Scientist: How does this 65-residue minibinder sit on its target, a thioredoxin family protein from Candidatus Saccharibacteria?

Target: MRVVMVYREKSEHRMAVETFLREYRYRTGREIETLDPDTREGVAFCRLYDIVEYPTIVAVTDDGVLYQRWRGAQLPTINEVQSAALA

Starting design: MTERERFEEFARNGPASVPAFADLEEFIRFHREVLKSGFLKTLPPEARKAMVRSLRIVFRRLLED

Predicted complex (target, then binder):
Amino acid sequence: MRVVMVYREKSEHRMAVETFLREYRYRTGREIETLDPDTREGVAFCRLYDIVEYPTIVAVTDDGVLYQRWRGAQLPTINEVQSAALA
Amino acid sequence: MTERERFEEFARNGPASVPAFADLEEFIRFHREVLKSGFLKTLPPEARKAMVRSLRIVFRRLLED
Repeated sequence: MRVVMVYREKSEHRMAVETFLREYRYRTGREIETLDPDTREGVAFCRLYDIVEYPTIVAVTDDGVLYQRWRGAQLPTINEVQSAALA
Repeated sequence: MTERERFEEFARNGPASVPAFADLEEFIRFHREVLKSGFLKTLPPEARKAMVRSLRIVFRRLLED
């Protein structure tokens, strides 16, 4: 699984997202890839997976298929994301 | 040309398909249709892996310009 956090550093959600990313690394020993939706790559990724709300976490299979999505400011638990990452 | 014929042509040409797309936006629309159609599920495992690899390569090349 490829896990991606899509968010803007210049948003009201920045602190909550970055806290989540640090706790995820601390608890799992792994990192979540981040994308800025306003970069060329971020725009393309968001169009590919219909990401229209931020923050959003997606888990994508090795075949590029969307496996799981968590949209919005109410972030999932670290365990939920870790379980999707290991599925 | 039908949608399925476009998918099969891409699978044959692989990374050589870059010129078939005017820009990254056109490629993203194509990529979305491949995923929605379930075309990848119709391929044998090795052909599926090859097509996924080609989709990634073409995406990267169009992203870089």

Colleague: All the structures and outcomes here come from computation, and none is measured. The binder's third helix lays Leu24, Ile28 and His31 against a target helix bearing Ala44, Arg47 and Leu48. Binder Glu25 and Arg32 form salt bridges with target Arg47 and Asp50, respectively. The binder's fourth helix spans the target from Asp63, in a loop, to Arg40 and Glu41.

Scientist: Binder Leu35, in the third helix, rests against target Gly64. How does L35Q compare with the starting design in affinity?

Colleague: It is predicted to fall short. The candidate has no reliable docking position, perhaps because a polar amide is a poor substitute for leucine's nonpolar contact with the loop.

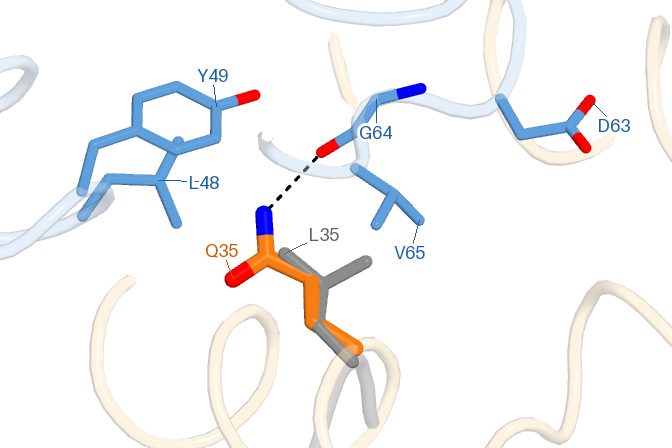
L35Q near target Leu48, Tyr49 and Gly64, with the old side chain gray, the new one orange and target residues blue. Each close-up shows one of several predicted models, with close polar atoms joined by dashes; the text follows the consensus of the predictions, so the two can differ.

Scientist: Will the target be bound less tightly after L35Y, which replaces the same leucine beside target Gly64?

Colleague: Yes, less tightly, by prediction. The binder's placement is again uncertain. Together with glutamine, tyrosine suggests that this spot prefers leucine's shape and oily character.

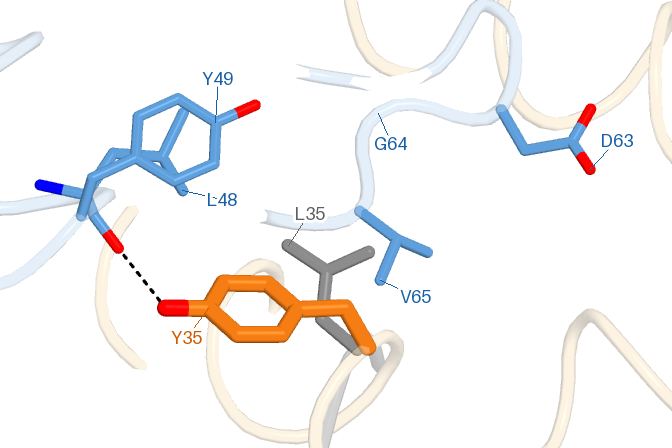
L35Y beside target Leu48, Tyr49 and Gly64.

Scientist: Binder Arg32 pairs with target Asp50, touches Leu48 and hydrogen-bonds to the Arg47 backbone. Does R32K improve binding?

Colleague: Yes, predicted binding goes up, and this becomes the running best. Lysine keeps the positive charge and all those interactions, so the contacts alone don't explain the gain.

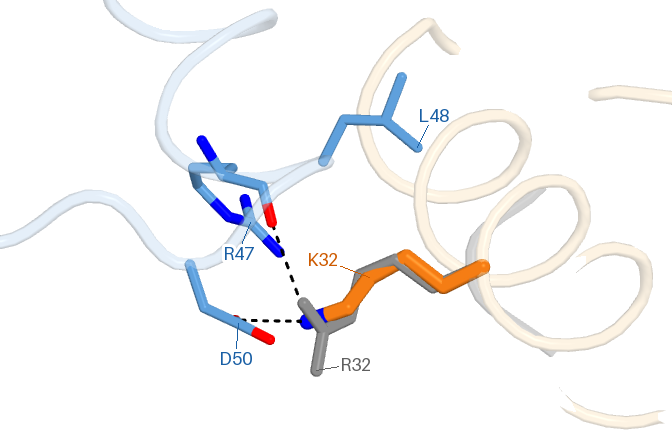
R32K with target Arg47, Leu48 and Asp50.

Scientist: With R32K in place, binder Leu35 touches target Leu48, Gly64 and Val65. Does L35Y now tighten or loosen the complex?

Colleague: It loosens the modelled complex greatly. Tyrosine keeps target Leu48 and Gly64 but trades Val65 for Tyr49, while binder Arg56 comes close to target Arg2. The larger ring may shift the binder, bringing those positive charges together.

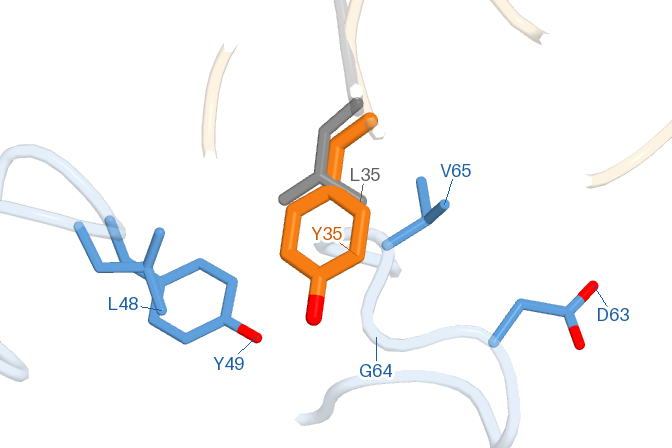
L35Y among target Leu48, Tyr49, Gly64 and Val65.

Scientist: Binder Lys32 holds target Asp50, Leu48 and the Arg47 backbone. Does the K32A candidate bind more tightly than the running best?

Colleague: No, predicted binding is weaker. Alanine only grazes target Leu48. Its methyl group can supply neither the salt bridge nor the hydrogen bond, which probably accounts for the loss.

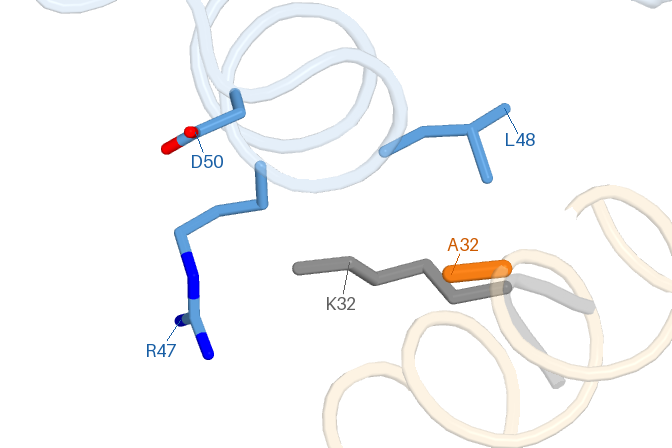
K32A facing target Arg47, Leu48 and Asp50.

Scientist: Binder Ile28 nestles among target Ala44, Arg47 and Leu48. How does I28F compare with the running best?

Colleague: Its predicted affinity falls far short, and no dependable bound arrangement emerges. The helices meet closely here, so a rigid aromatic ring may simply need too much room.

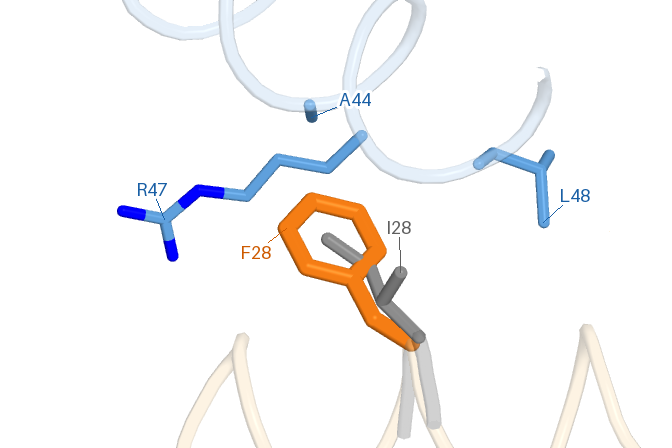
I28F against target Ala44, Arg47 and Leu48.

Scientist: Binder Arg48, in the fourth helix, leans on target Asp63. Will the target be held less tightly after R48Y?

Colleague: Yes, much less tightly in the prediction, which leaves the docking unresolved. A flexible, positive side chain plausibly suits that acidic loop better than a neutral ring, even without a salt bridge.

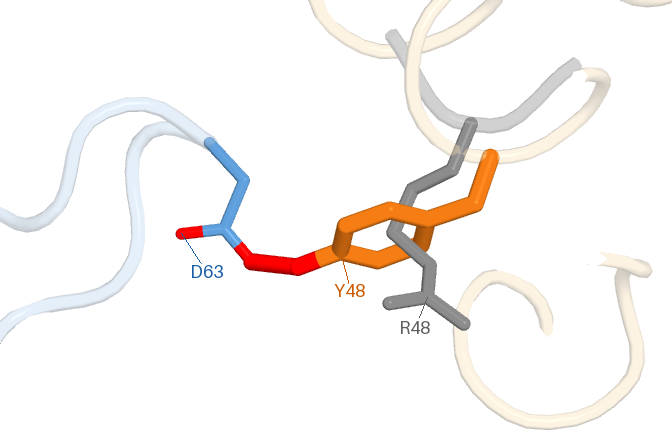
R48Y next to target Asp63.

Scientist: Back at binder Leu35, against target Leu48, Gly64 and Val65, does L35W make binding better?

Colleague: No, it is expected to bind worse. Tryptophan retains target Gly64 and Val65 and reaches Tyr49, but loses Leu48. Being hydrophobic seems insufficient, since the aromatic replacements each give up part of leucine's fit.

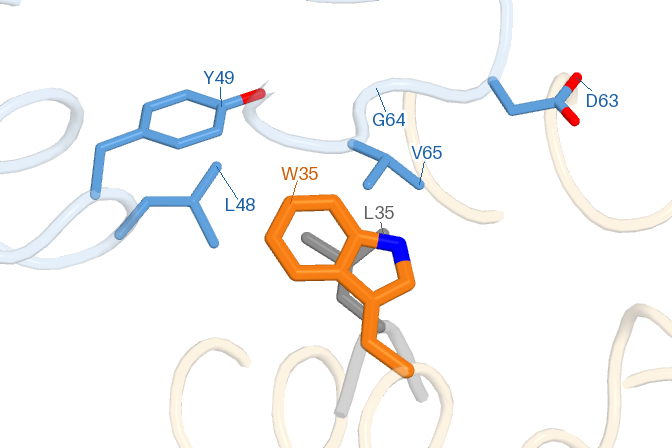
L35W with target Leu48, Tyr49, Gly64 and Val65.

Scientist: K32N replaces the binder lysine that links target Asp50 and the Arg47 backbone. Does it tighten or loosen the complex?

Colleague: It loosens the computed complex sharply, with no trustworthy placement. Asparagine probably lacks the reach and charge for that link, though this doesn't explain why it costs more than alanine.

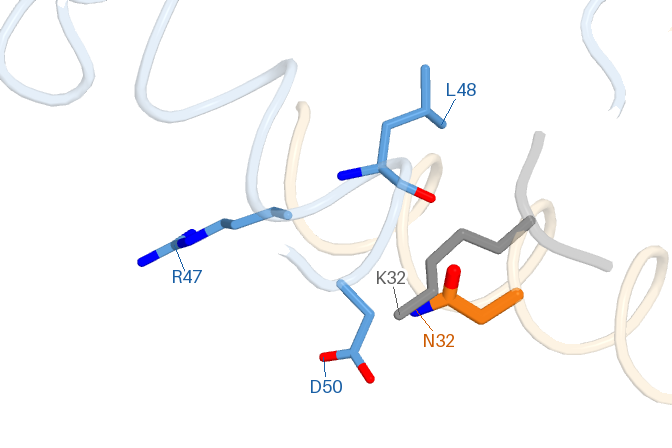
K32N near target Arg47, Leu48 and Asp50.

Scientist: Binder Ile28 and Lys32 together cover target Ala44, Arg47, Leu48 and Asp50. Does I28Y+K32W bind more tightly than the running best?

Colleague: No, predicted binding is far weaker, and the new contacts can't be assigned reliably. Crowding and loss of the salt bridge are both plausible, but this candidate doesn't separate the two mutations.

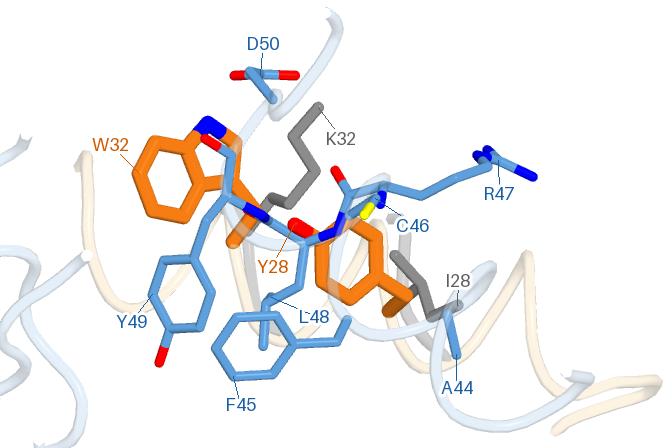
I28Y+K32W laid onto the earlier design's pose, beside target residues Ala44 through Asp50.

Scientist: Binder Phe59, in the fourth helix, lies against target Ala44. How does the affinity of F59Y compare?

Colleague: It is predicted to trail the running best. Tyrosine still touches Ala44, but binder Leu62 loses its backbone hydrogen bond to target Arg40, and binder Leu63 leaves target Glu41. Accommodating the added hydroxyl may displace the end of the helix.

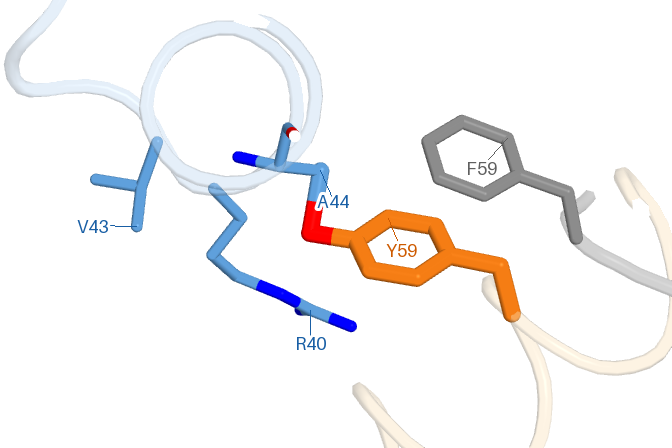
F59Y beside target Arg40, Val43 and Ala44.

Scientist: Binder His31 sits against target Leu48. Will H31R weaken the hold on the target?

Colleague: Yes, the predicted hold is much weaker, and the candidate finds no convincing position. A long, charged arginine may be hard to accommodate against that nonpolar leucine.

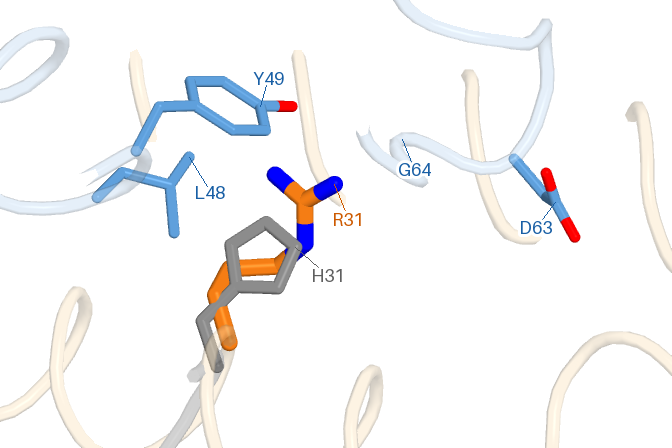
H31R near target Leu48, Tyr49, Asp63 and Gly64.

Scientist: Binder Arg60, in the fourth helix, forms a salt bridge with target Glu41. Does R60N improve binding?

Colleague: No, predicted binding stays about the same, so Arg60 is kept. Asparagine makes no lasting target contact, suggesting the bridge adds little. Ion pairs often gain little over the separate charges' interactions with water.

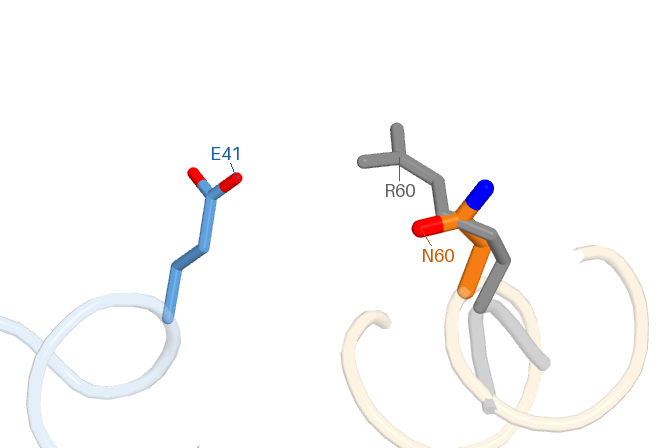
R60N opposite target Glu41.

Scientist: Binder Arg29, in the third helix, has no consistent target contact. Does R29D tighten or loosen the complex?

Colleague: It tightens the modelled complex greatly and joins R32K in the running best. Asp29 forms a salt bridge with target Arg47, while binder Glu25 loses its own. Binder Leu24 also gains contact with target Ala44, and binder Phe59 with target Glu41. Reversing the charge near Arg47 probably turns repulsion into attraction and helps both helices settle.

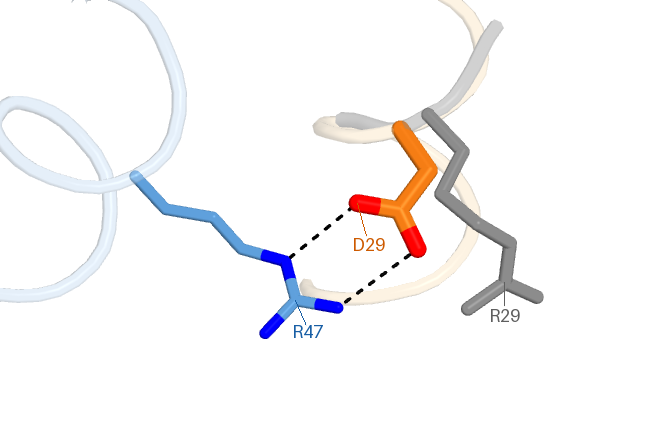
R29D beside target Arg47.

Scientist: Binder Ile28 contacts target Ala44, Arg47 and Leu48, while binder Glu64, near the chain's end, just brushes target Arg40. Does I28V+E64N bind more tightly than the running best?

Colleague: Yes, it is predicted to, and both mutations are carried forward. Val28 keeps the same partners, and Asn64 still only brushes Arg40. A smaller side chain might ease packing, or removing a negative charge near target Glu41 might help. The contacts don't settle it, and neither mutation can take the credit alone.

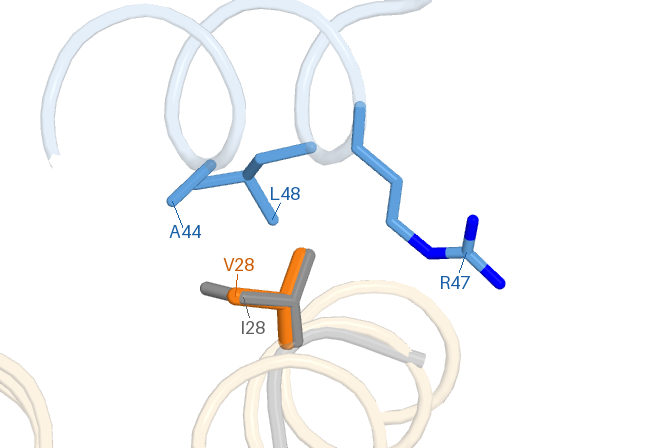
I28V against target Ala44, Arg47 and Leu48.

Scientist: Binder Arg4, in the first helix, makes no sustained contact with the target. How does R4L compare with the running best?

Colleague: Its predicted affinity matches closely, and it isn't adopted. Leucine doesn't engage the target either, so the position is probably too remote to matter much.

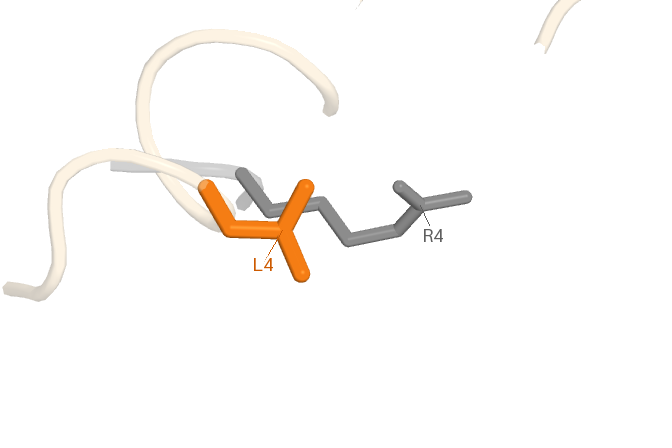
R4L, with no target residue close enough to be drawn.

Scientist: Binder Leu40, in a loop, lightly touches target Asp63. Will the target be bound less tightly after L40K?

Colleague: Yes, far less tightly in the model. Lysine hydrogen-bonds to the Asp63 backbone, but binder Arg48 loses its contact with that residue. The lysine may displace the like-charged arginine, at a cost the new bond can't repay.

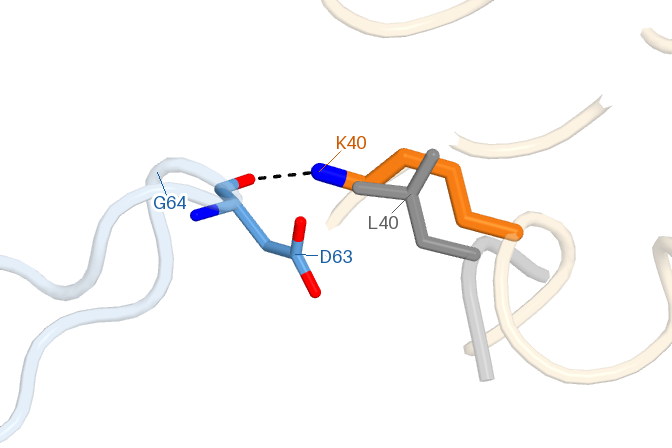
L40K near target Asp63 and Gly64.

Scientist: Which design is best overall?

Colleague: The one carrying I28V+R29D+R32K+E64N. It is predicted to bind far better than the start, and its interface is modelled with confidence.

Final design: MTERERFEEFARNGPASVPAFADLEEFVDFHKEVLKSGFLKTLPPEARKAMVRSLRIVFRRLLND

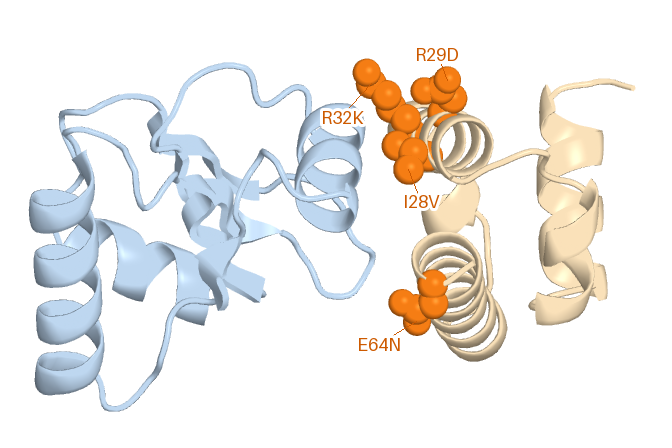
The whole final complex, with the target pale blue, the binder pale orange and side chains that differ from the start as orange spheres.

Scientist: What does this target want from a binder?

Colleague: The predictions favor close packing on target Ala44 and Leu48, flanked by complementary charges. On the binder, that means a compact branched residue at 28, histidine over arginine at 31, leucine at 35 and phenylalanine at 59, with Leu24 alongside. They favor aspartate at 29, which shares target Arg47 with binder Glu25 in the final complex, and lysine at 32 to reach target Asp50. At the edges, binder Arg48 and Val52 rest on target Asp63, and the backbone of binder Leu62 and Leu63 hydrogen-bonds to target Arg40. The salt bridge from binder Arg60 appears dispensable.

The predictions disfavor aromatic bulk at binder positions 28 and 35, glutamine at 35, short neutral residues at 32, tyrosine at 48 or 59, and lysine at 40. Any new contact has to be weighed against the ones it displaces.